# A nanobody against a fibronectin type-III domain

An exposed leucine sits amid the strands that form this site on the target, a fibronectin type-III domain-containing protein from Denticeps clupeoides. None of these binders has been made or assayed; structures and binding effects alike are predictions.

Target: MAVAADNTTEGSPVGISPDVVTNLASTENTTSSVSLSWNSPEGESSFYRIEWTSGSGSSSVDTTDLSITITSLTPGVDYQFLVMAVAADNTTEGRPVGISLYTSK

Starting nanobody: QVQLVESGGGVVQTGDSLMLSCTVSGHTSGYKYTGWFRQTPRKQREFVAAIEKSDGSTIYGNSVKGRFTVSRDNAKNMVYLRMNSLKPEDTAVYFCAVFYFPARYALYDGAYIYWGQGTQVTVSS

Predicted complex (target, then binder):
């Protein structure tokens, strides 16, 4: 196996992780929903994965859009969200970016 | 919602040990991990270690495995980093932070939501 030309940790051929999404921000929050937007990273990505939790379990959804509205949330609760780009292999994830968002009471 | 304060940093010599503390206050019931990161002026933040609040399981960065130990005291909402066999390359600002997601994301500083202000550790030759 040839050593990869890049200067990362390894020379074995594996899926290329997408770069980190940028400008992750809240756009609109209600009593039962939050809206998020971001910019695509430079390089390869196929879709985005959004994971969120309020402490006990987590949920996720995938989208090809650069924004999403997450519904059916509990009012007055602090939710933590991760957003990451996912490569065309549907498995290799870029580094996530996190944000804390609060639903209205 | 969560505040973190590191303490215990200082100047030590190669081979010395040092223990850092992280006090977590505010809304402390929701996070799963407390992690330690370190940063030098020339490099991105490096993952050091993390400990799970509920079961005490630990994760270590390769550069510190076998030398550093992370531990917790849930009654006090404190996490500790004991650093043994210190080397000049361990010189950095050390930060603690909290994390709300499964362990697979625990290495990535961008996934951590709340951070302390950092404490300086300097290891002299």
């Amino acid at each position: 196996m040839a050593v990869a030309a890049d200067n990362t940790t390894e020379g074995s051929p594996v899926g290329i992780s997408p770069d980190v999404v940028t400008n992750l921000a809240s756009t609109e929050n209600t009593t039962s929903s939050v809206s998020l937007s971001w910019n695509s990273p430079e390089g390869e990505s196929s879709f985005y994965r959004i994971e969120w939790t309020s402490g006990s379990g987590s949920s996720s959804v995938d989208t090809t859009d650069l924004s999403i509205t997450i519904t059916s949330l509990t009012p007055g609760v602090d939710y933590q969200f991760l957003v990451m780009a996912v490569a065309a292999d549907n498995t290799t994830e870029g580094r996530p970016v996190g944000i804390s968002l609060y639903t209205s009471k | 919602q969560v505040q973190l304060v590191e303490s215990g940093g200082g100047v030590v010599q190669t081979g010395d040990s040092l223990m850092l503390s992280c006090t977590v206050s505010g809304h402390t019931s929701g996070y799963k991990y407390t992690g330690w990161f370190r940063q030098t002026p020339r490099k991105q933040r490096e993952f050091v270690a993390a400990i799970e609040k509920s079961d005490g399981s630990t994760i270590y960065g390769n550069s510190v495995k076998g030398r550093f130990t992370v531990s917790r005291d849930n009654a006090k909402n404190m996490v500790y980093l004991r650093m043994n066999s210190l080397k000049p390359e361990d010189t950095a600002v050390y930060f603690c932070a909290v994390f709300y997601f499964p362990a697979r994301y625990a290495l990535y500083d961008g996934a951590y939501i709340y951070w302390g202000q950092g404490t300086q550790v300097t290891v002299s030759s």

Numbering is sequential along each chain, and residues belong to the binder unless labelled as the target's. CDR3 supplies nearly all the starting contacts, with Phe101 and Tyr105 meeting at target Leu82. Each step modifies the current lead, the best design so far, and substitutions carry forward only when they improve on it.

## 1. Y100S, R104I

This CDR3 pair is predicted to be damaging. Serine hydrogen-bonds to target Gln80 where tyrosine packed, but uncharged isoleucine cannot keep arginine's salt bridge to target Glu51. Tyr105 also releases target Glu93. The new bond apparently does not repay these losses.

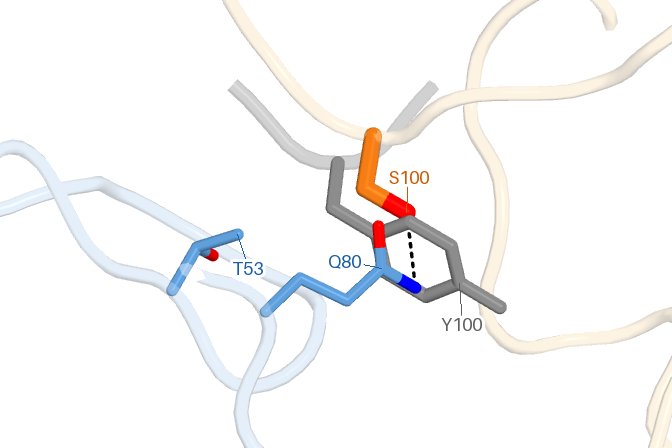
Y100S beside target Thr53 and Gln80, with the old side chain gray, the new one orange and target residues blue. Here and below, any dashes link polar atoms that lie close in one sampled model; the description keeps to bonds found in a majority of the models.

## 2. Y33H, K53R, I113F

The modelled interface deteriorates. Positions 33 (CDR1) and 53 (CDR2) make no lasting contact before or after. In CDR3, Phe113 keeps isoleucine's partners and adds target Leu82 and Ser100, so the contacts do not readily explain the decline, although Tyr105 stops packing against target Glu93.

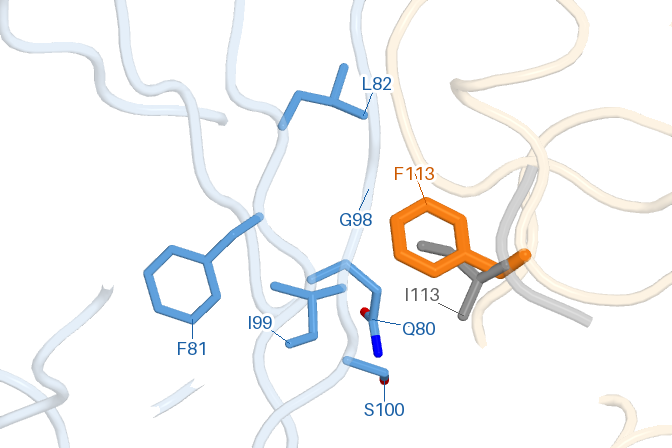
I113F near target Gln80, Leu82, Ile99 and Ser100.

## 3. Y100N, Y105F, Y108K

These CDR3 substitutions are computed to be unfavorable. Asn100 leaves target Gln80 for target Thr53 and Gly55. Phe105 retains the nonpolar packing but lacks the hydroxyl that bonded to target Glu51 and Glu93. Lys108 loses tyrosine's contact with target Arg95, perhaps because like charges repel.

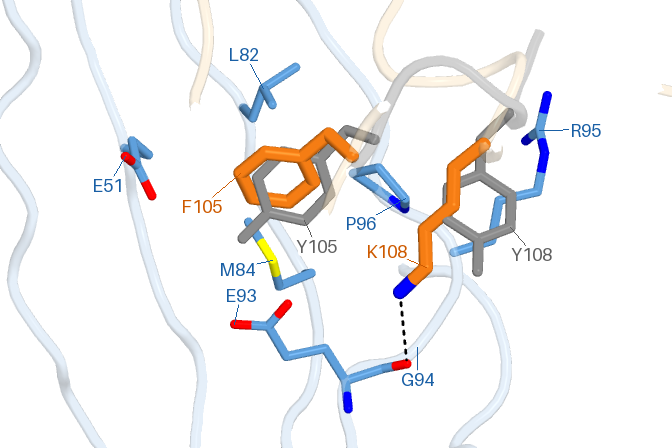
Y105F and Y108K with target Glu51, Glu93, Arg95 and Pro96.

## 4. G30D, Y100F, Y114E

Together these are predicted to be damaging. Asp30 in CDR1 settles against target Gly55, and Phe100 preserves the contact with target Gln80. The likelier cost lies in lost CDR3 hydrogen bonds, from position 114 to target Ser100 and from Tyr105 to target Glu51.

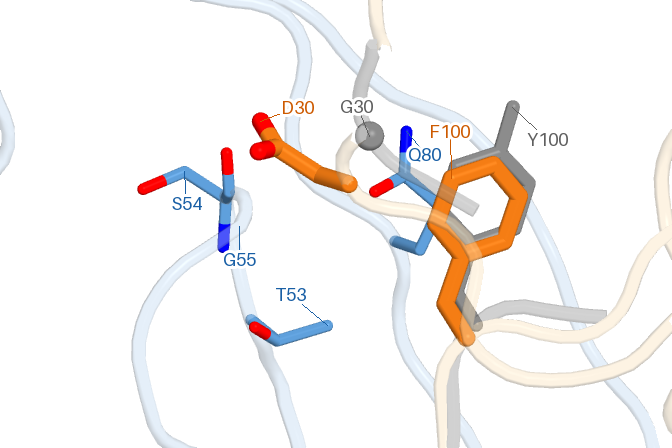
Y100F and G30D near target Gly55 and Gln80.

## 5. Y105K, G110Y, I113Y

The modelled interface deteriorates sharply, and the nanobody can no longer be placed reliably. In the current lead, Tyr105 covers target Leu82, Met84 and Pro96, while Gly110 in CDR3 pairs backbones with target Gly98. Charge on that nonpolar patch, or bulk at that close approach, could be responsible.

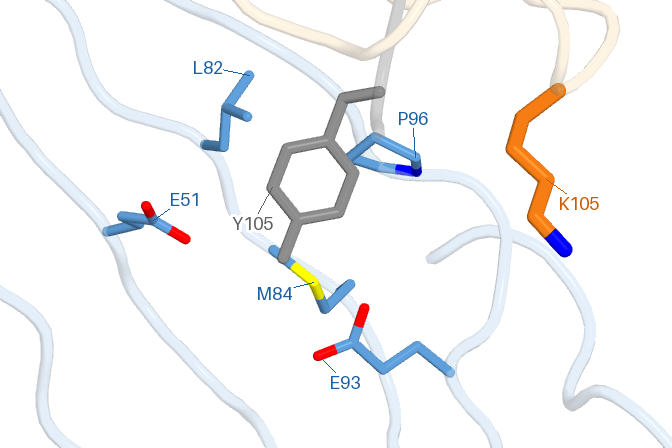
Y105K laid onto the earlier design's pose, with target Leu82, Met84 and Pro96.

## 6. L107G, I113F

This CDR3 pair is computed to be unfavorable. Neither leucine nor glycine at 107 holds onto the target, and Phe113 again extends to target Leu82 and Ser100. Its recurrence hints that a ring suits this position poorly, despite touching more surface.

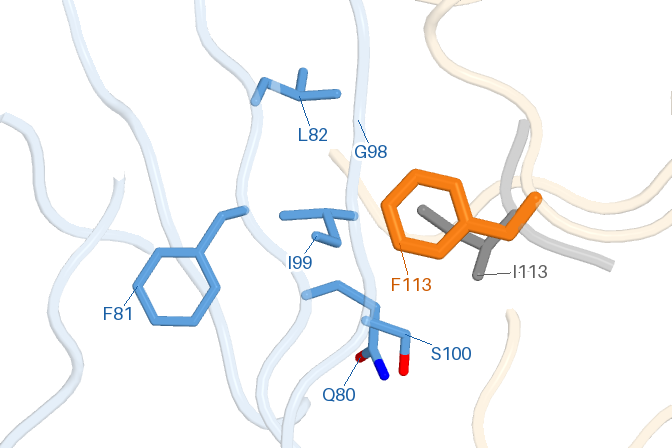
I113F beside target Gln80, Leu82, Gly98 and Ser100.

## 7. Y100S, Y105F, Y108D

The predicted effect is damaging. Asp108 forms a salt bridge with target Arg95, and the new serine bonds to target Gln80, but Phe105 forfeits the hydrogen bonds to the target glutamates. Matching a charge seems insufficient to offset the lost hydroxyl and the rings removed at 100 and 108.

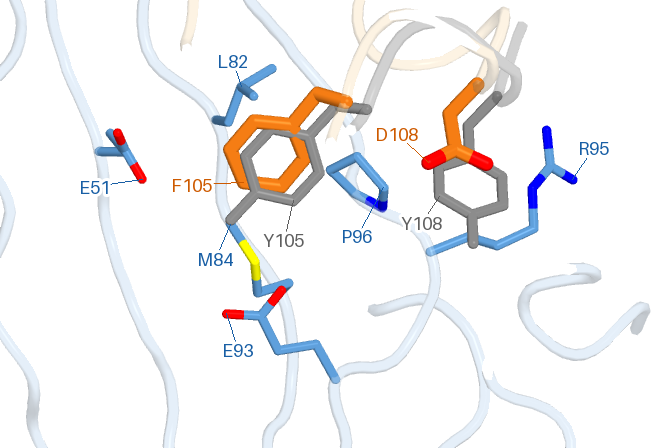
Y105F and Y108D with target Glu51, Glu93 and Arg95.

## 8. Y100N, A111L, I113L

With these CDR3 changes, the modelled interface deteriorates. Leu111 reaches target Gln80 and Leu82, where alanine only grazed the surface. However, Asn100 leaves target Gln80, Leu113 leaves target Gly98 and Ile99, and Gly110 loses its backbone bond. The loop may be peeling away from that strand.

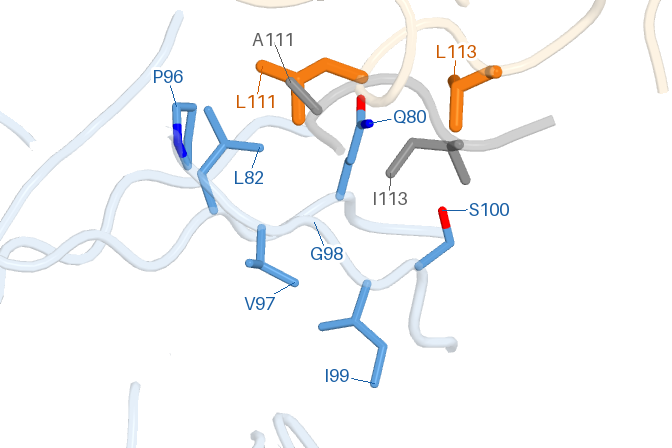
A111L and I113L near target Gln80, Leu82, Gly98 and Ile99.

## 9. Y100G, F101R

The pair is computed to be unfavorable. Phe101 spans two strands, covering target Glu51 to Thr53 and Gln80 to Leu82, whereas arginine keeps only target Thr53. Gly100 has no side chain to pack. Although Tyr31 in CDR1 gains contacts, a flexible, charged chain is probably a poor replacement for the flat ring.

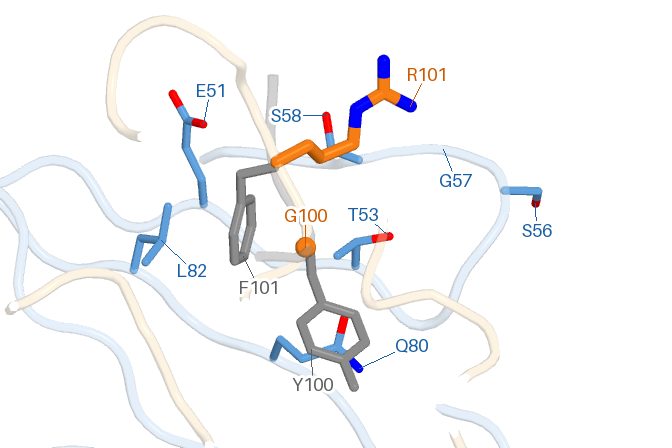
F101R and Y100G with target Glu51, Thr53, Gln80 and Leu82.

## 10. F101L, G110N, A111T

This combination is predicted to be severely damaging, and no dependable binding geometry emerges. It removes the ring at 101 while enlarging two small residues near target Gly98. Either change could unseat CDR3, but their effects cannot be separated.

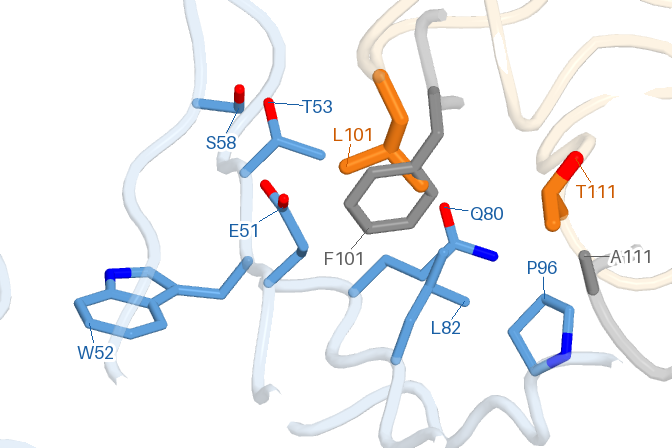
F101L and A111T near target Trp52, Leu82 and Pro96.

## 11. G30N, L107G, G110S

The modelled interface improves, and this variant becomes the current lead. Asn30 hydrogen-bonds to the backbone of target Ser54. Ser110 keeps the backbone pairing with target Gly98, adds a bond to the backbone of target Pro96 and rests against target Val97. Ala111 also settles onto target Pro96.

Serine seems small enough to fit while offering a useful hydroxyl, though no substitution earns sole credit. The presence of L107G here also points toward I113F as the liability in step 6.

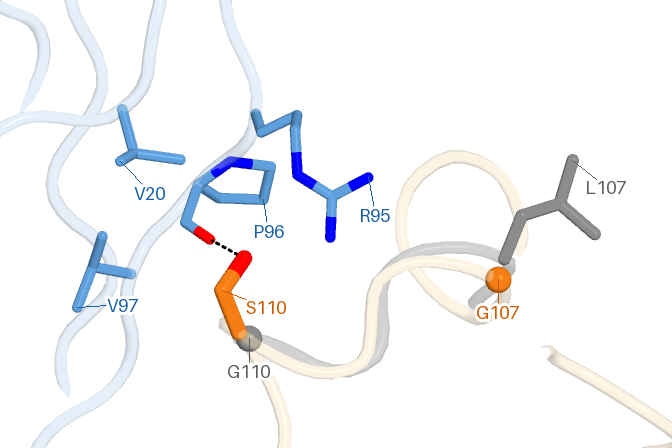
G110S and L107G with target Arg95, Pro96 and Val97.

## 12. Y100K, F101L, R104H

These substitutions are computed to be strongly unfavorable, leaving the complex without a trustworthy arrangement. They remove both rings lying against target Gln80, along with Arg104, whose salt bridge in the current lead is to target Glu93. Leucine may be unable to cover what Phe101 does.

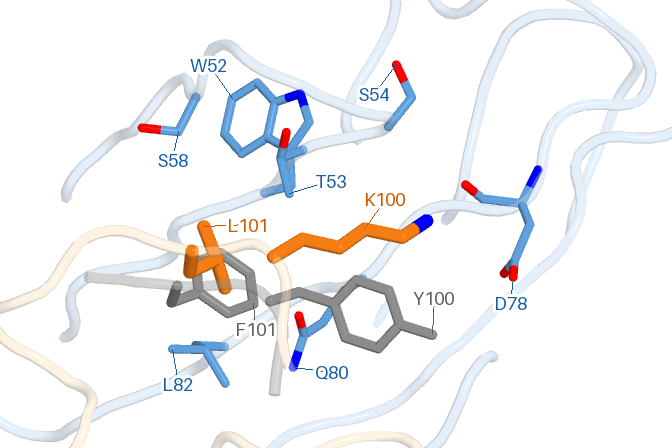
F101L and Y100K near target Trp52, Gln80 and Leu82.

## 13. F101E, R104Y, D109Y

The predicted damage is severe, and the nanobody's placement becomes uncertain. Glutamate puts charge where a nonpolar ring packed. The tyrosines remove the CDR3 charges that paired Arg104 with target Glu93 and Asp109 with target Arg95. All may contribute.

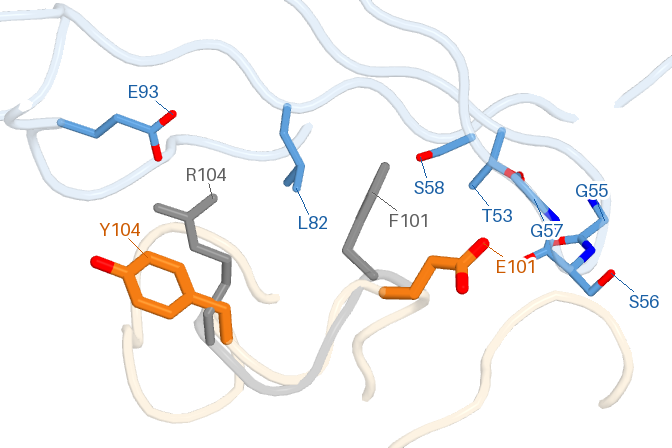
F101E and R104Y with target Thr53, Leu82 and Glu93.

## 14. I113V, Y114F

This pair is predicted to be advantageous, and both substitutions join the current lead. Val113 stays on target Gly98 and Ile99 while giving up target Gln80 and Ser100. Phe114 packs against target Ser100 where tyrosine hydrogen-bonded. A compact, nonpolar fit may suit this strand, but the contacts alone do not explain the gain.

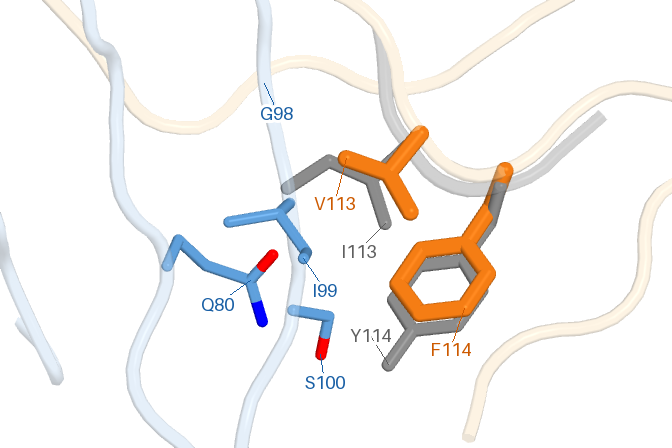
I113V and Y114F beside target Gly98, Ile99 and Ser100.

## 15. Y105L, A111G

The modelled interface deteriorates greatly, and the nanobody shifts. Leu105 still meets target Leu82 and Met84 but misses target Glu93 and Pro96. Gly111 loses alanine's packing and backbone bond with target Pro96, and Ser110 unpairs from target Gly98. A shorter side chain and a more flexible backbone plausibly loosen this whole stretch.

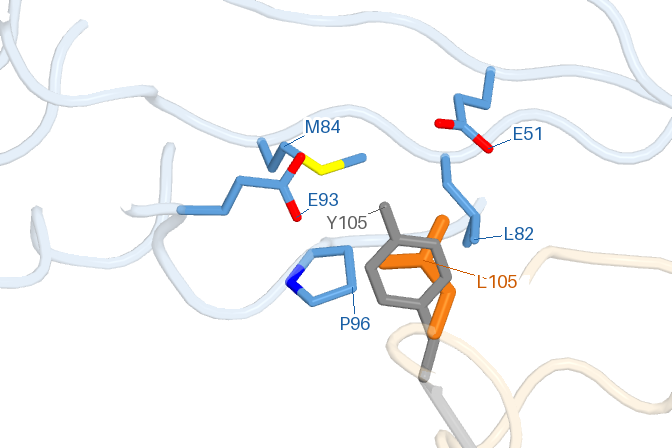
Y105L with target Leu82, Met84, Glu93 and Pro96.

## 16. F101S, S110E, V113S

This set is computed to be highly unfavorable, with no credible docking to inspect. The serines remove nonpolar surface that covered target Leu82 and Ile99, and glutamate may be too large for the space Ser110 occupies beside target Val97.

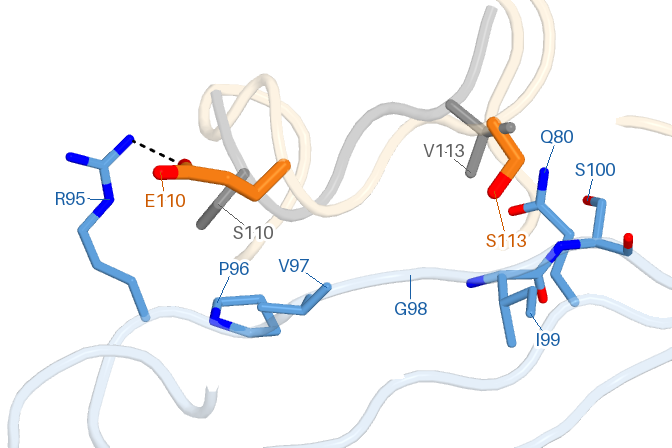
S110E and V113S near target Pro96, Val97, Gly98 and Ile99.

## The final design

The best design comes from step 14 and carries G30N, L107G, G110S, I113V and Y114F. It is predicted to be far better than the start, with a confidently modelled interface.

Final nanobody: QVQLVESGGGVVQTGDSLMLSCTVSGHTSNYKYTGWFRQTPRKQREFVAAIEKSDGSTIYGNSVKGRFTVSRDNAKNMVYLRMNSLKPEDTAVYFCAVFYFPARYAGYDSAYVFWGQGTQVTVSS

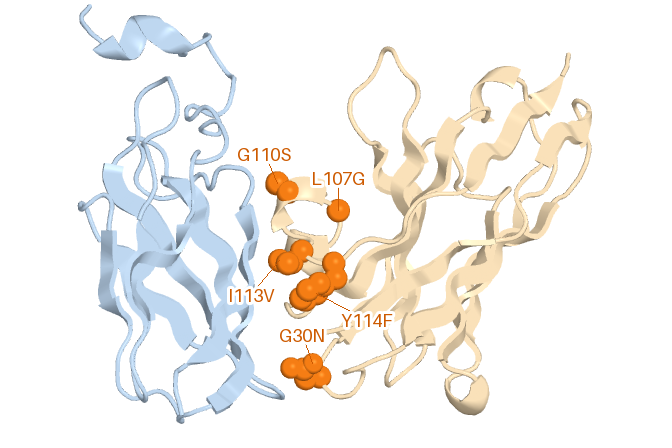
The final complex, with the target pale blue, the binder pale orange and side chains that differ from the start as orange spheres.

## What this target wants

The predictions favor two aromatic anchors around target Leu82: phenylalanine at 101 to span the strands, and tyrosine at 105 to cover the nonpolar patch while bonding to target Glu93. Along target Pro96 to Ile99 they favor compact residues, with Ser110 and Ala111 making backbone bonds and Val113 packing.

Around this core, the preferred model has Asn30 bonding to the target backbone, rings at 100, 108 and 114, and Asp109 opposite target Arg95.

Because substitutions always come in groups, these preferences are inferences. The predictions argue against losing either anchor ring, removing the hydroxyl at 105, or placing bulky side chains at 110, 111 or 113.